A binder for this site on a bacterial OmpA family protein had to cover nonpolar side chains while also accommodating the charged and polar groups around them. Burying hydrocarbon is generally favorable, but taking water away from a polar group is costly unless a new partner replaces it.

Target sequence: MIVQQKGRIEALDSALKKKLLERVEELEKYASDFFGRLREVFANNPDIKVVGDRFVFQSEVLFASGEATLSAAGGGDLDKFAAVYRQLASRLPADLPVIIEVQGHTDRVPVRGRFPSNWELSTARAQQVVNYLIQQGIPPERLAAVGMAEYHPIDPADNAEAYRRNRRIELKITSR

Starting minibinder, 67 residues: SLAELRYLLEEAEEAFEEYEELERRRRRRRRRGSSSSSEEDEEIEVQIMILNFRIILLRSLIRKAAQ

Folding the sequences together gives this model.
């Protein structure tokens, strides 16, 4: 009784461990393939970078100064991102709550024009990117828009190059 | 088991933070003009993405097991 029951329990635990390892390996291969494909697609564009769990677009690539309307070139670059997502979408488990959190970021220069602050500008820009990605076939439940204003600089220095790096849209891979 | 999943999650979260800190240090060096290997920077970024997805999976499995 006891020996046979332990053998069944240990075998079941081993089978469950194998299933876990298989899921981990498949997902990590997906992540590596997704990352690698995006690096290939954007290899010749220095204003679009893959950084860890994020894909970073300089704002000048996507928008005119102080505007939240996507440029034609910006739409083209988002088309490339969406195409890679769609190409690999069937390999992402449907029950896994992966989302792309679209974050708008600005430098600390006060916005001039129709937006009252960098909060409104960054949020409007994130929303436009989300709307565009939905139109390109990314499921709405896989997306979120967030405005971050100037308060999360990747380069805190007080110079033009730092400001340019801080003016960005991040497509952050996370979960709900 | 739930305990095993939580241990794996903690381990992945620690590794993720270590790789993120390493990436931040290397980015600061690049801005200052110090040389660094682009292959090493790429490997760090790949590891961060891999760990990100592993954390997502483990959190999902823990939520299911707790229900």
């Amino acid at each position: 009784m006891i020996v046979q029951q332990k053998g069944r329990i240990e075998a079941l635990d081993s089978a469950l461990k194998k299933k876990l390892l298989e899921r981990v390996e498949e997902l990590e291969k997906y992540a590596s393939d997704f990352f690698g494909r995006l690096r290939e697609v954007f290899a010749n564009n220095p204003d679009i970078k893959v950084v860890g769990d994020r894909f970073v677009f300089q704002s000048e690539v996507l928008f005119a100064s102080g505007e939240a309307t996507l440029s034609a070139a910006g739409g083209g670059d988002l088309d490339k991102f969406a195409a890679v997502y769609r190409q690999l979408a069937s390999r992402l488990p449907a029950d896994l709550p992966v989302i792309i959190e679209v974050q708008g970021h600005t430098d600390r220069v006060p916005v001039r024009g129709r937006f009252p602050s960098n909060w409104e500008l960054s949020t409007a820009r994130a929303q436009q990117v989300v709307n565009y990605l939905i139109q390109q076939g990314i499921p709405p439940e896989r997306l979120a828009a967030v405005g971050m204003a100037e308060y999360h600089p990747i380069d805190p220095a007080d110079n033009a190059e730092a400001y340019r790096r801080n003016r960005r849209i991040e497509l952050k891979i996370t979960s709900r | 088991s739930l305990a095993e999943l939580r241990y794996l999650l903690e381990e992945a979260e620690e590794a993720f933070e270590e790789y993120e800190e390493l990436e931040r240090r290397r980015r600061r060096r690049r801005r200052r003009g110090s040389s660094s290997s682009s292959e090493e920077d790429e490997e760090i970024e790949v590891q961060i993405m891999i760990l990100n997805f592993r954390i997502i999976l483990l959190r999902s499995l823990i939520r299911k097991a707790a229900q």

The binder had two helices and met the target mostly through the second. All structures and outcomes here were computed, so statements about binding describe predicted interfaces that were not tested by experiment.

## Step 1: positions 46 and 60

The binder replacements were Val46 to Glu and Ser60 to His. Val46 had rested on target Phe35, while Ser60 had only grazed target Asp95, Leu96 and Pro97. The pair was predicted to be advantageous and was carried forward.

Glu46 kept the Phe35 contact and hydrogen-bonded to target Ser32. His60 hydrogen-bonded to Asp95, including its backbone, and lay against Leu96 and Pro97. Both longer side chains apparently reached new polar partners, though their contributions could not be separated here.

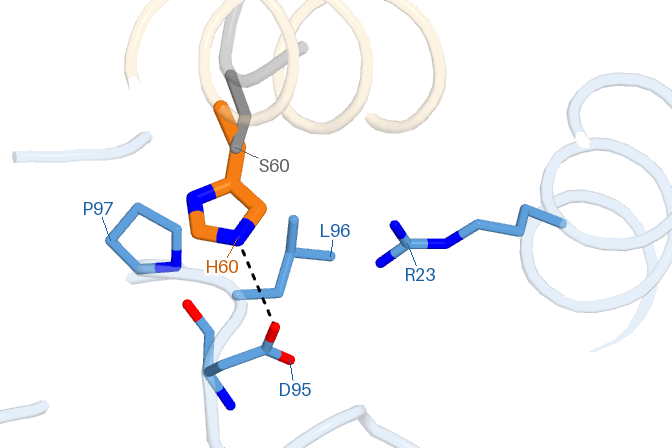
Binder Ser60 to His near target Asp95, Leu96 and Pro97, with the old side chain gray, the new one orange and target residues blue. Dashes in these pictures mark polar contacts in a single prediction; the text goes by what most predictions agree on, which may be fewer bonds.

## Step 2: positions 16 and 53

Phe16 to Trp was combined with Phe53 to Ile. Binder Phe16 had touched target Asp53, and binder Phe53 had sat among target Leu27, Tyr30, Ala31, Val98 and Ile173. The variant was predicted to bind far worse than the best design so far and was dropped.

Trp16 hardly reached Asp53, and Ile53 retained only Leu27 and Ala31. An underfilled hydrophobic pocket was a likely cause, although Trp16 may have contributed.

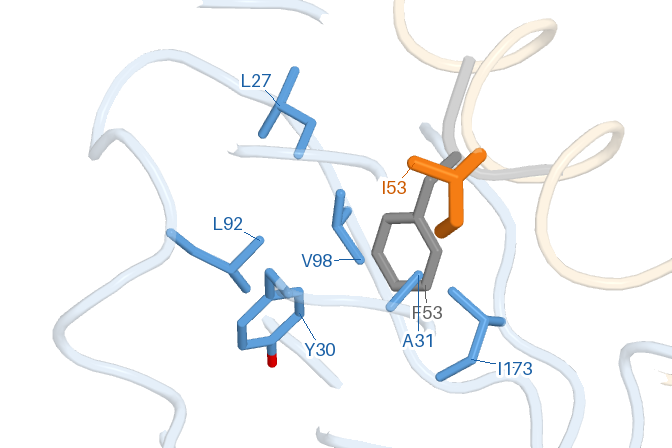
Binder Phe53 to Ile among target Leu27, Tyr30, Ala31, Val98 and Ile173.

## Step 3: positions 4 and 18

The first helix received Glu4 to Asp and Glu18 to Arg. Glu4 had lain near the like charge of target Asp13, and Glu18 had no lasting partner. The pair was predicted to be harmless but brought no gain and was not kept. Asp4 remained near Asp13 and Arg18 found no partner, leaving the interface chemistry much the same.

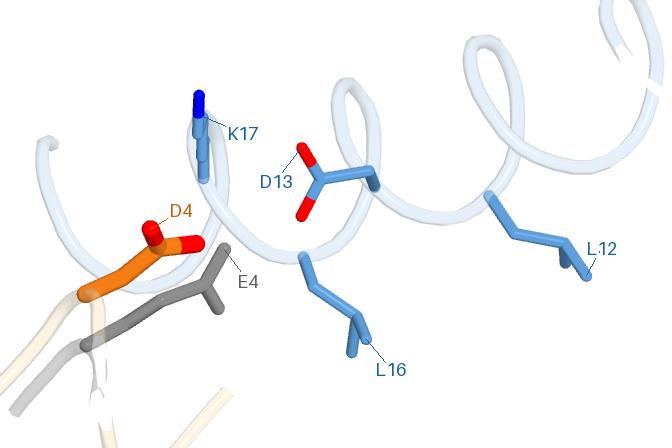
Binder Glu4 to Asp near target Asp13 and Lys17.

## Step 4: position 53

Phe53 to Val altered only the binder ring that spanned the pocket from target Leu27 to Ile173. It was expected to reduce affinity, so Phe stayed.

Val53 lost target Tyr30, Val98 and Ile173, and binder Ile56 exchanged target Leu96 for Ile173. Like Ile, a short branched side chain seemed unable to reach across the pocket.

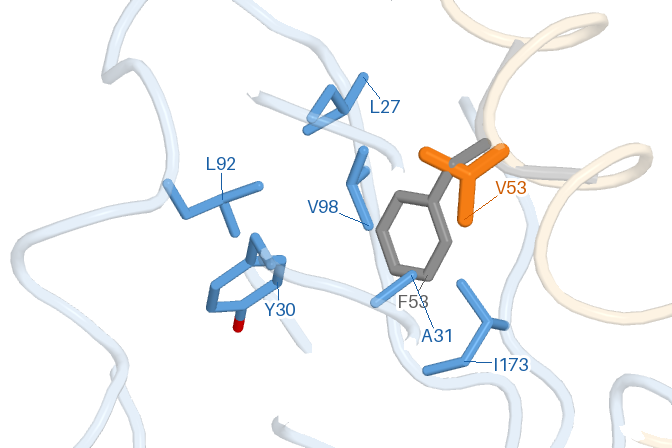
Binder Phe53 to Val among target Leu27, Tyr30, Ala31, Val98 and Ile173.

## Step 5: position 42

Glu42 to Arg reversed the charge of a binder residue that had formed a salt bridge with target Arg39. The replacement was predicted to be tolerated, without benefit, and was left behind.

Arg42 scarcely met Arg39, and binder Glu45 lost its contacts with target Val51 and Gly52. The bridge was perhaps worth little, as is common where water competes for the charges.

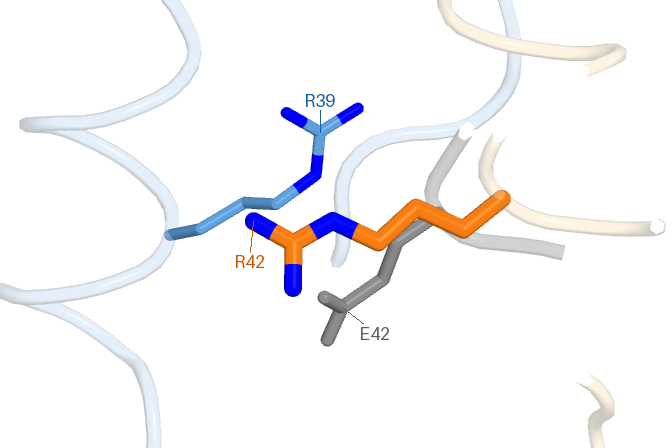
Binder Glu42 to Arg beside target Arg39.

## Step 6: positions 7 and 18

Tyr7 to Arg and Glu18 to Asn changed two binder residues with no persistent target contact. The result was level by the score and was not adopted. Neither new residue engaged the target. Binder Arg31 lost its salt bridge to target Asp155, suggesting that this pairing also mattered little.

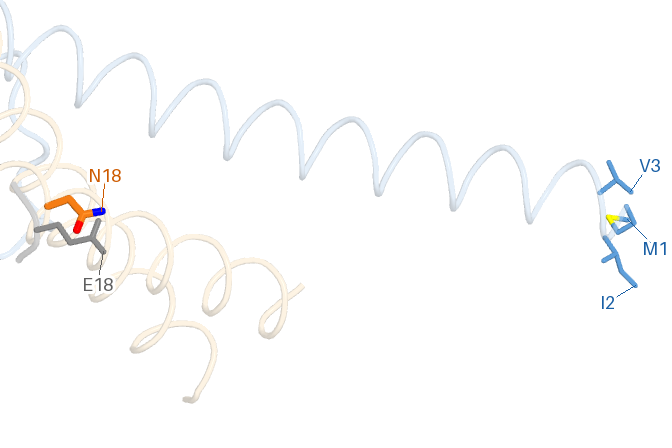
Binder Glu18 to Asn with target Met1, Ile2 and Val3.

## Step 7: positions 9 and 52

Leu9 to Phe accompanied Asn52 to Tyr. Leu9 had no regular partner, whereas Asn52 had touched target Asp53 and hydrogen-bonded to the backbone of target Ile173. The pair was predicted to be very damaging and was discarded.

The complex could not be modelled reliably, so the new contacts were unknown. A bulky ring plausibly disrupted the backbone hydrogen bond, but an effect of Phe9 was not excluded.

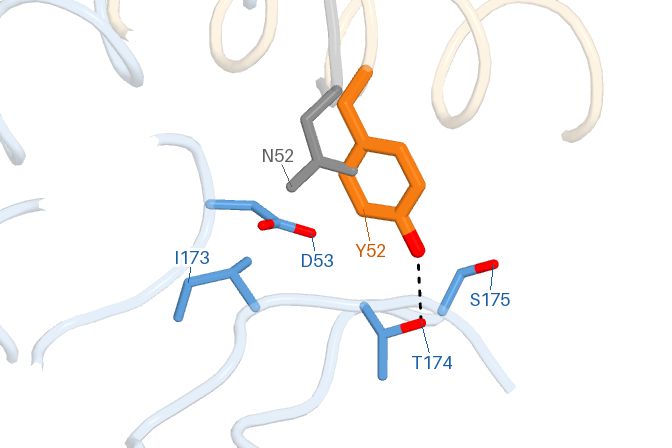
Binder Asn52 to Tyr with target Asp53, Ile173, Thr174 and Ser175.

## Step 8: position 54

Arg54 to Lys kept the positive charge that had paired with target Glu28. This variant was superior by the score and became the best design so far.

Lys54 preserved the salt bridge and added contact with target Val24. Binder Ile50 also reached target Ser32, and binder Phe53 reached target Phe34. The slimmer side chain may have let the helix settle more closely.

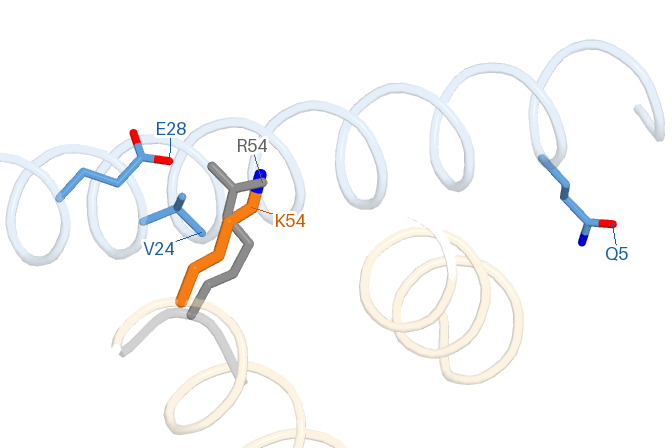
Binder Arg54 to Lys near target Val24 and Glu28.

## Step 9: positions 45 and 46

Glu45 to Asp and Glu46 to Asp shortened two binder acids. Both had leaned on target Phe35, with Glu45 hydrogen-bonding to the target's Gly52 backbone and Glu46 to its Ser32. The change was expected to reduce affinity greatly, and both glutamates stayed.

Asp45 held the backbone bond, but neither aspartate reached Phe35. Asp46 left Ser32 for a salt bridge with target Arg39, which lost its bridge to binder Glu42. Since charge was unchanged, length probably mattered at one or both positions.

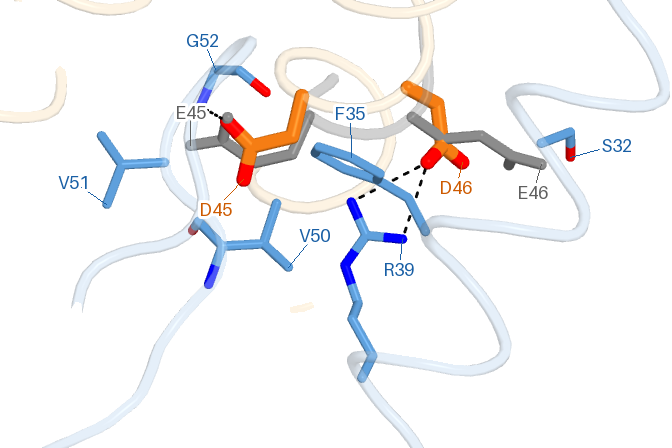
Binder Glu45 to Asp and Glu46 to Asp near target Ser32, Phe35, Arg39 and Gly52.

## Step 10: position 60

His60 to Val replaced a binder ring that had hydrogen-bonded to the backbone of target Asp95 and covered target Leu96 and Pro97. It was predicted to be harmful and was not retained. Val60 touched only Pro97, suggesting that histidine's reach and polar nitrogens suited this loop better than a small hydrocarbon did.

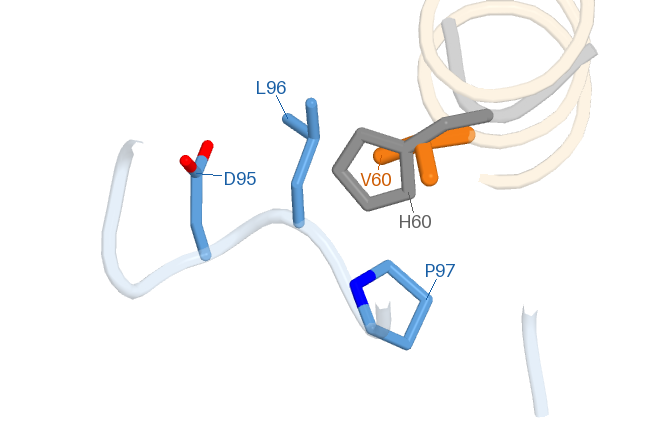
Binder His60 to Val beside target Asp95, Leu96 and Pro97.

## Step 11: positions 53 and 54

Phe53 to Asn came with Lys54 to Arg. Binder Phe53 had filled the hydrophobic pocket, and Lys54 had met target Val24 and Glu28. The variant was far inferior by the score and was set aside.

No dependable bound arrangement emerged. Arg54 had allowed one earlier, so placing a small polar amide in the nonpolar pocket was probably the larger problem.

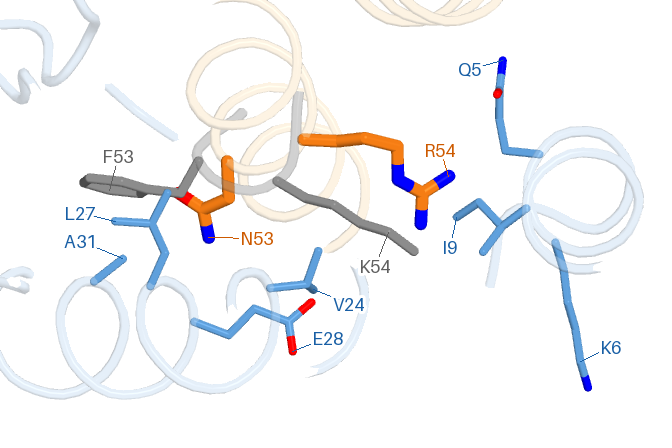
Binder Phe53 to Asn and Lys54 to Arg with target Val24, Leu27, Glu28 and Ala31.

## Step 12: positions 48 and 63

The replacements were Ile48 to Leu and Arg63 to Lys. Ile48 had lain against target Gly52, and Arg63 had brushed target Pro97, Ser175 and Arg176. The design was predicted to bind worse and was dropped. Leu48 still met Gly52, and Lys63 brushed only Arg176. These small differences did not explain the result.

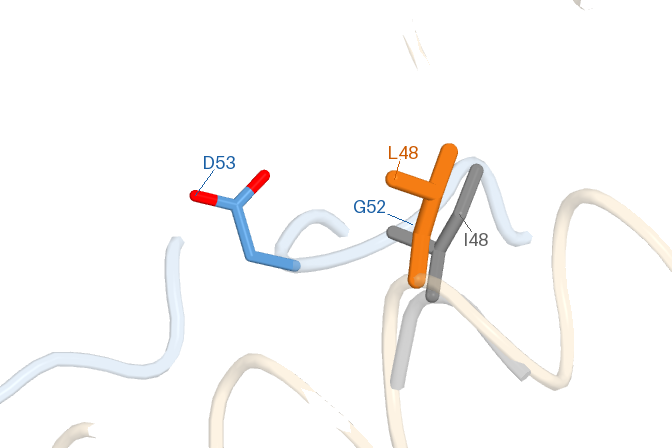
Binder Ile48 to Leu near target Gly52 and Asp53.

## Step 13: positions 46 and 60

Glu46 to Val and His60 to Ser restored two starting residues where the binder had hydrogen-bonded to target Ser32 and Asp95. This was predicted to be very harmful, so Glu46 and His60 remained.

Val46 kept only target Phe35 and Ser60 only target Pro97. Binder Leu5, Ile50 and Phe53 also lost contacts, suggesting that the Glu and His pair helped seat the binder as a whole.

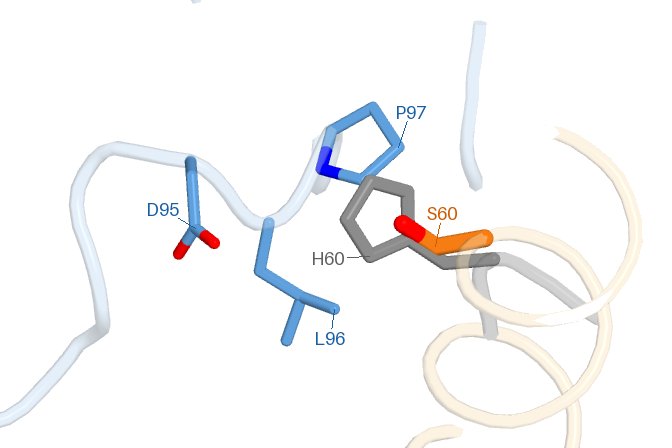
Binder His60 to Ser beside target Asp95, Leu96 and Pro97.

## Step 14: positions 49 and 61

Met49 to Phe was paired with Leu61 to Glu. Met49 had contacted target Phe35, Asp53, Phe55 and Ile173, while Leu61 had skimmed target Leu20 and Arg23. The pair was expected to enhance affinity and was carried forward.

Phe49 nestled among target Ala31, Phe34, Phe35, Val50 and Ile173. Glu61 formed a salt bridge with Arg23, although binder Lys64 now lay near that positive charge too. Aromatic packing, the new charge pair or both could have supplied the gain.

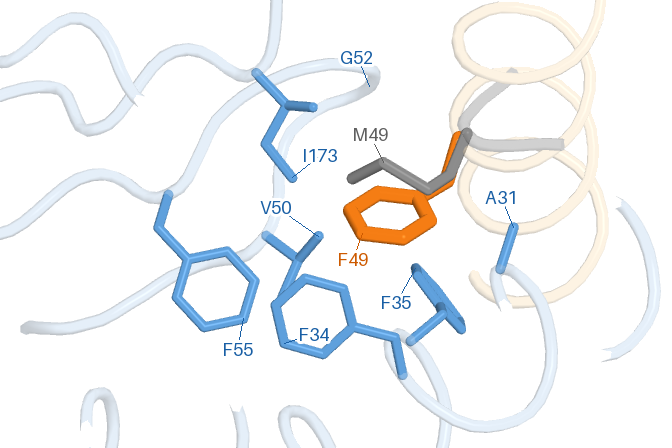
Binder Met49 to Phe among target Ala31, Phe34, Phe35, Val50 and Ile173.

## Step 15: positions 19 and 50

Tyr19 to Lys joined Ile50 to Val. Tyr19 had no stable target contact, and Ile50 had rested on target Glu28, Ala31 and Ser32. Predicted binding was essentially unchanged, and neither was kept. Lys19 found no partner and Val50 touched the same residues as Ile, whose extra carbon seemed dispensable.

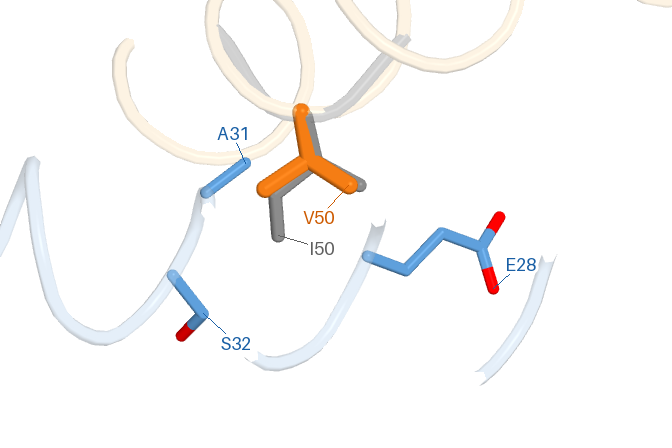
Binder Ile50 to Val near target Glu28, Ala31 and Ser32.

## Step 16: position 57

Leu57 to Phe enlarged a binder side chain lying against target Arg23, Val24, Leu27 and Leu96. It was predicted to be tolerated but no better, so Leu stayed. The ring kept those neighbors and added target Leu20. Leucine apparently already covered the useful part of this patch.

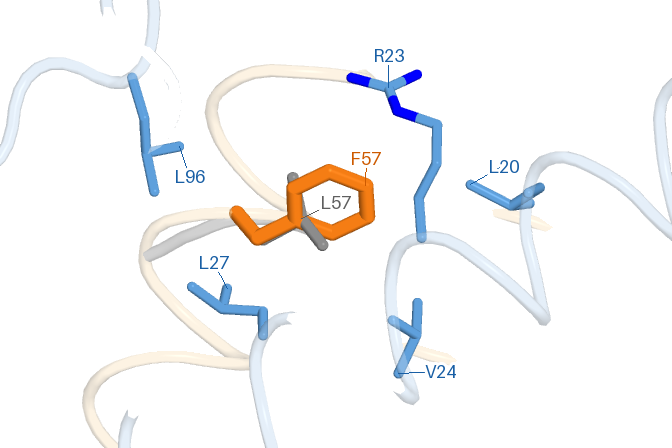
Binder Leu57 to Phe among target Leu20, Arg23, Val24, Leu27 and Leu96.

## Step 17: position 7

Tyr7 to Gln removed a binder ring that had no consistent target partner. It was expected to leave affinity about the same and was not adopted. Gln7 was equally unengaged, as suited a position outside the interface.

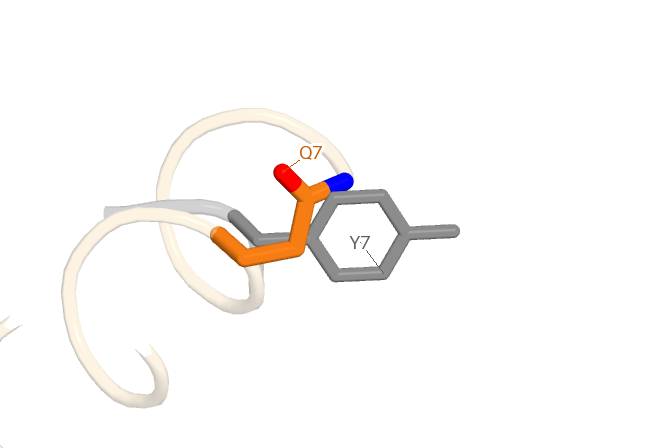
Binder Tyr7 to Gln, with no target residue near enough to show.

## Step 18: positions 52 and 53

Asn52 to Ser and Phe53 to Met changed the binder's hydrogen-bonding partner for target Ile173 and the neighboring ring in the pocket. The variant was inferior by the score and was discarded.

Ser52 lost the backbone bond. Met53 kept target Leu27, Tyr30 and Ala31 but missed Phe34, Val98 and Ile173. Either loss could have accounted for the decline.

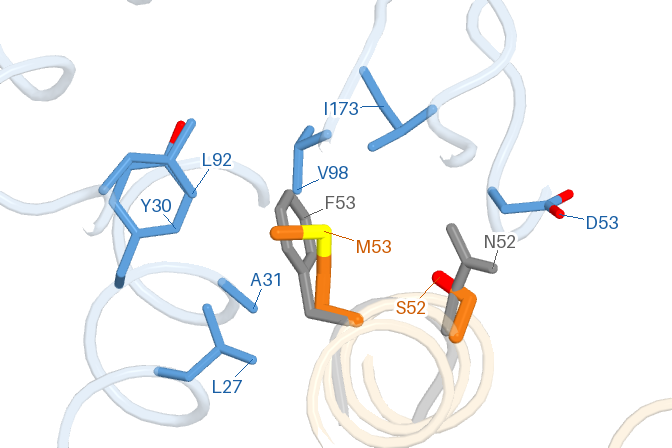
Binder Asn52 to Ser and Phe53 to Met with target Leu27, Tyr30, Ala31, Asp53 and Ile173.

## What the predictions favored

The best design overall came from step 14 and carried Val46 to Glu, Met49 to Phe, Arg54 to Lys, Ser60 to His and Leu61 to Glu. It was predicted to bind far better than the start, with a confidently modelled interface.

Final sequence: SLAELRYLLEEAEEAFEEYEELERRRRRRRRRGSSSSSEEDEEIEEQIFILNFKIILLRHEIRKAAQ

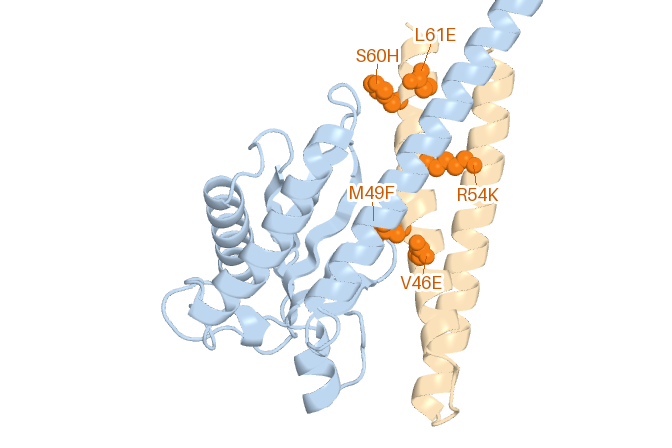
The final complex, with the target pale blue, the binder pale orange and side chains that differ from the start as orange spheres.

The predictions favored a hydrophobic stripe along the binder's second helix, formed by Phe49, Ile50, Phe53, Ile56 and Leu57. The evidence was strongest for a large aromatic ring at position 53, while position 50 accepted Val and position 57 accepted Phe.

Around that stripe, they favored polar binder residues that reached specific partners: Glu45 and Asn52 for the backbone of target Gly52 and Ile173, Glu46 for target Ser32, Lys54 for target Glu28, His60 for the target's Asp95 loop and Glu61 for target Arg23. Of these, only Lys54 and His60 were supported by single replacements, and Glu61 shared its gain with Phe49.

The changes to avoid were smaller or polar residues at binder position 53, Val at 60 and, on evidence from paired replacements, Tyr or Ser at 52, shortened acids at 45 and 46, and Leu48 with Lys63. Changing first-helix residues that lacked a target partner offered no predicted benefit.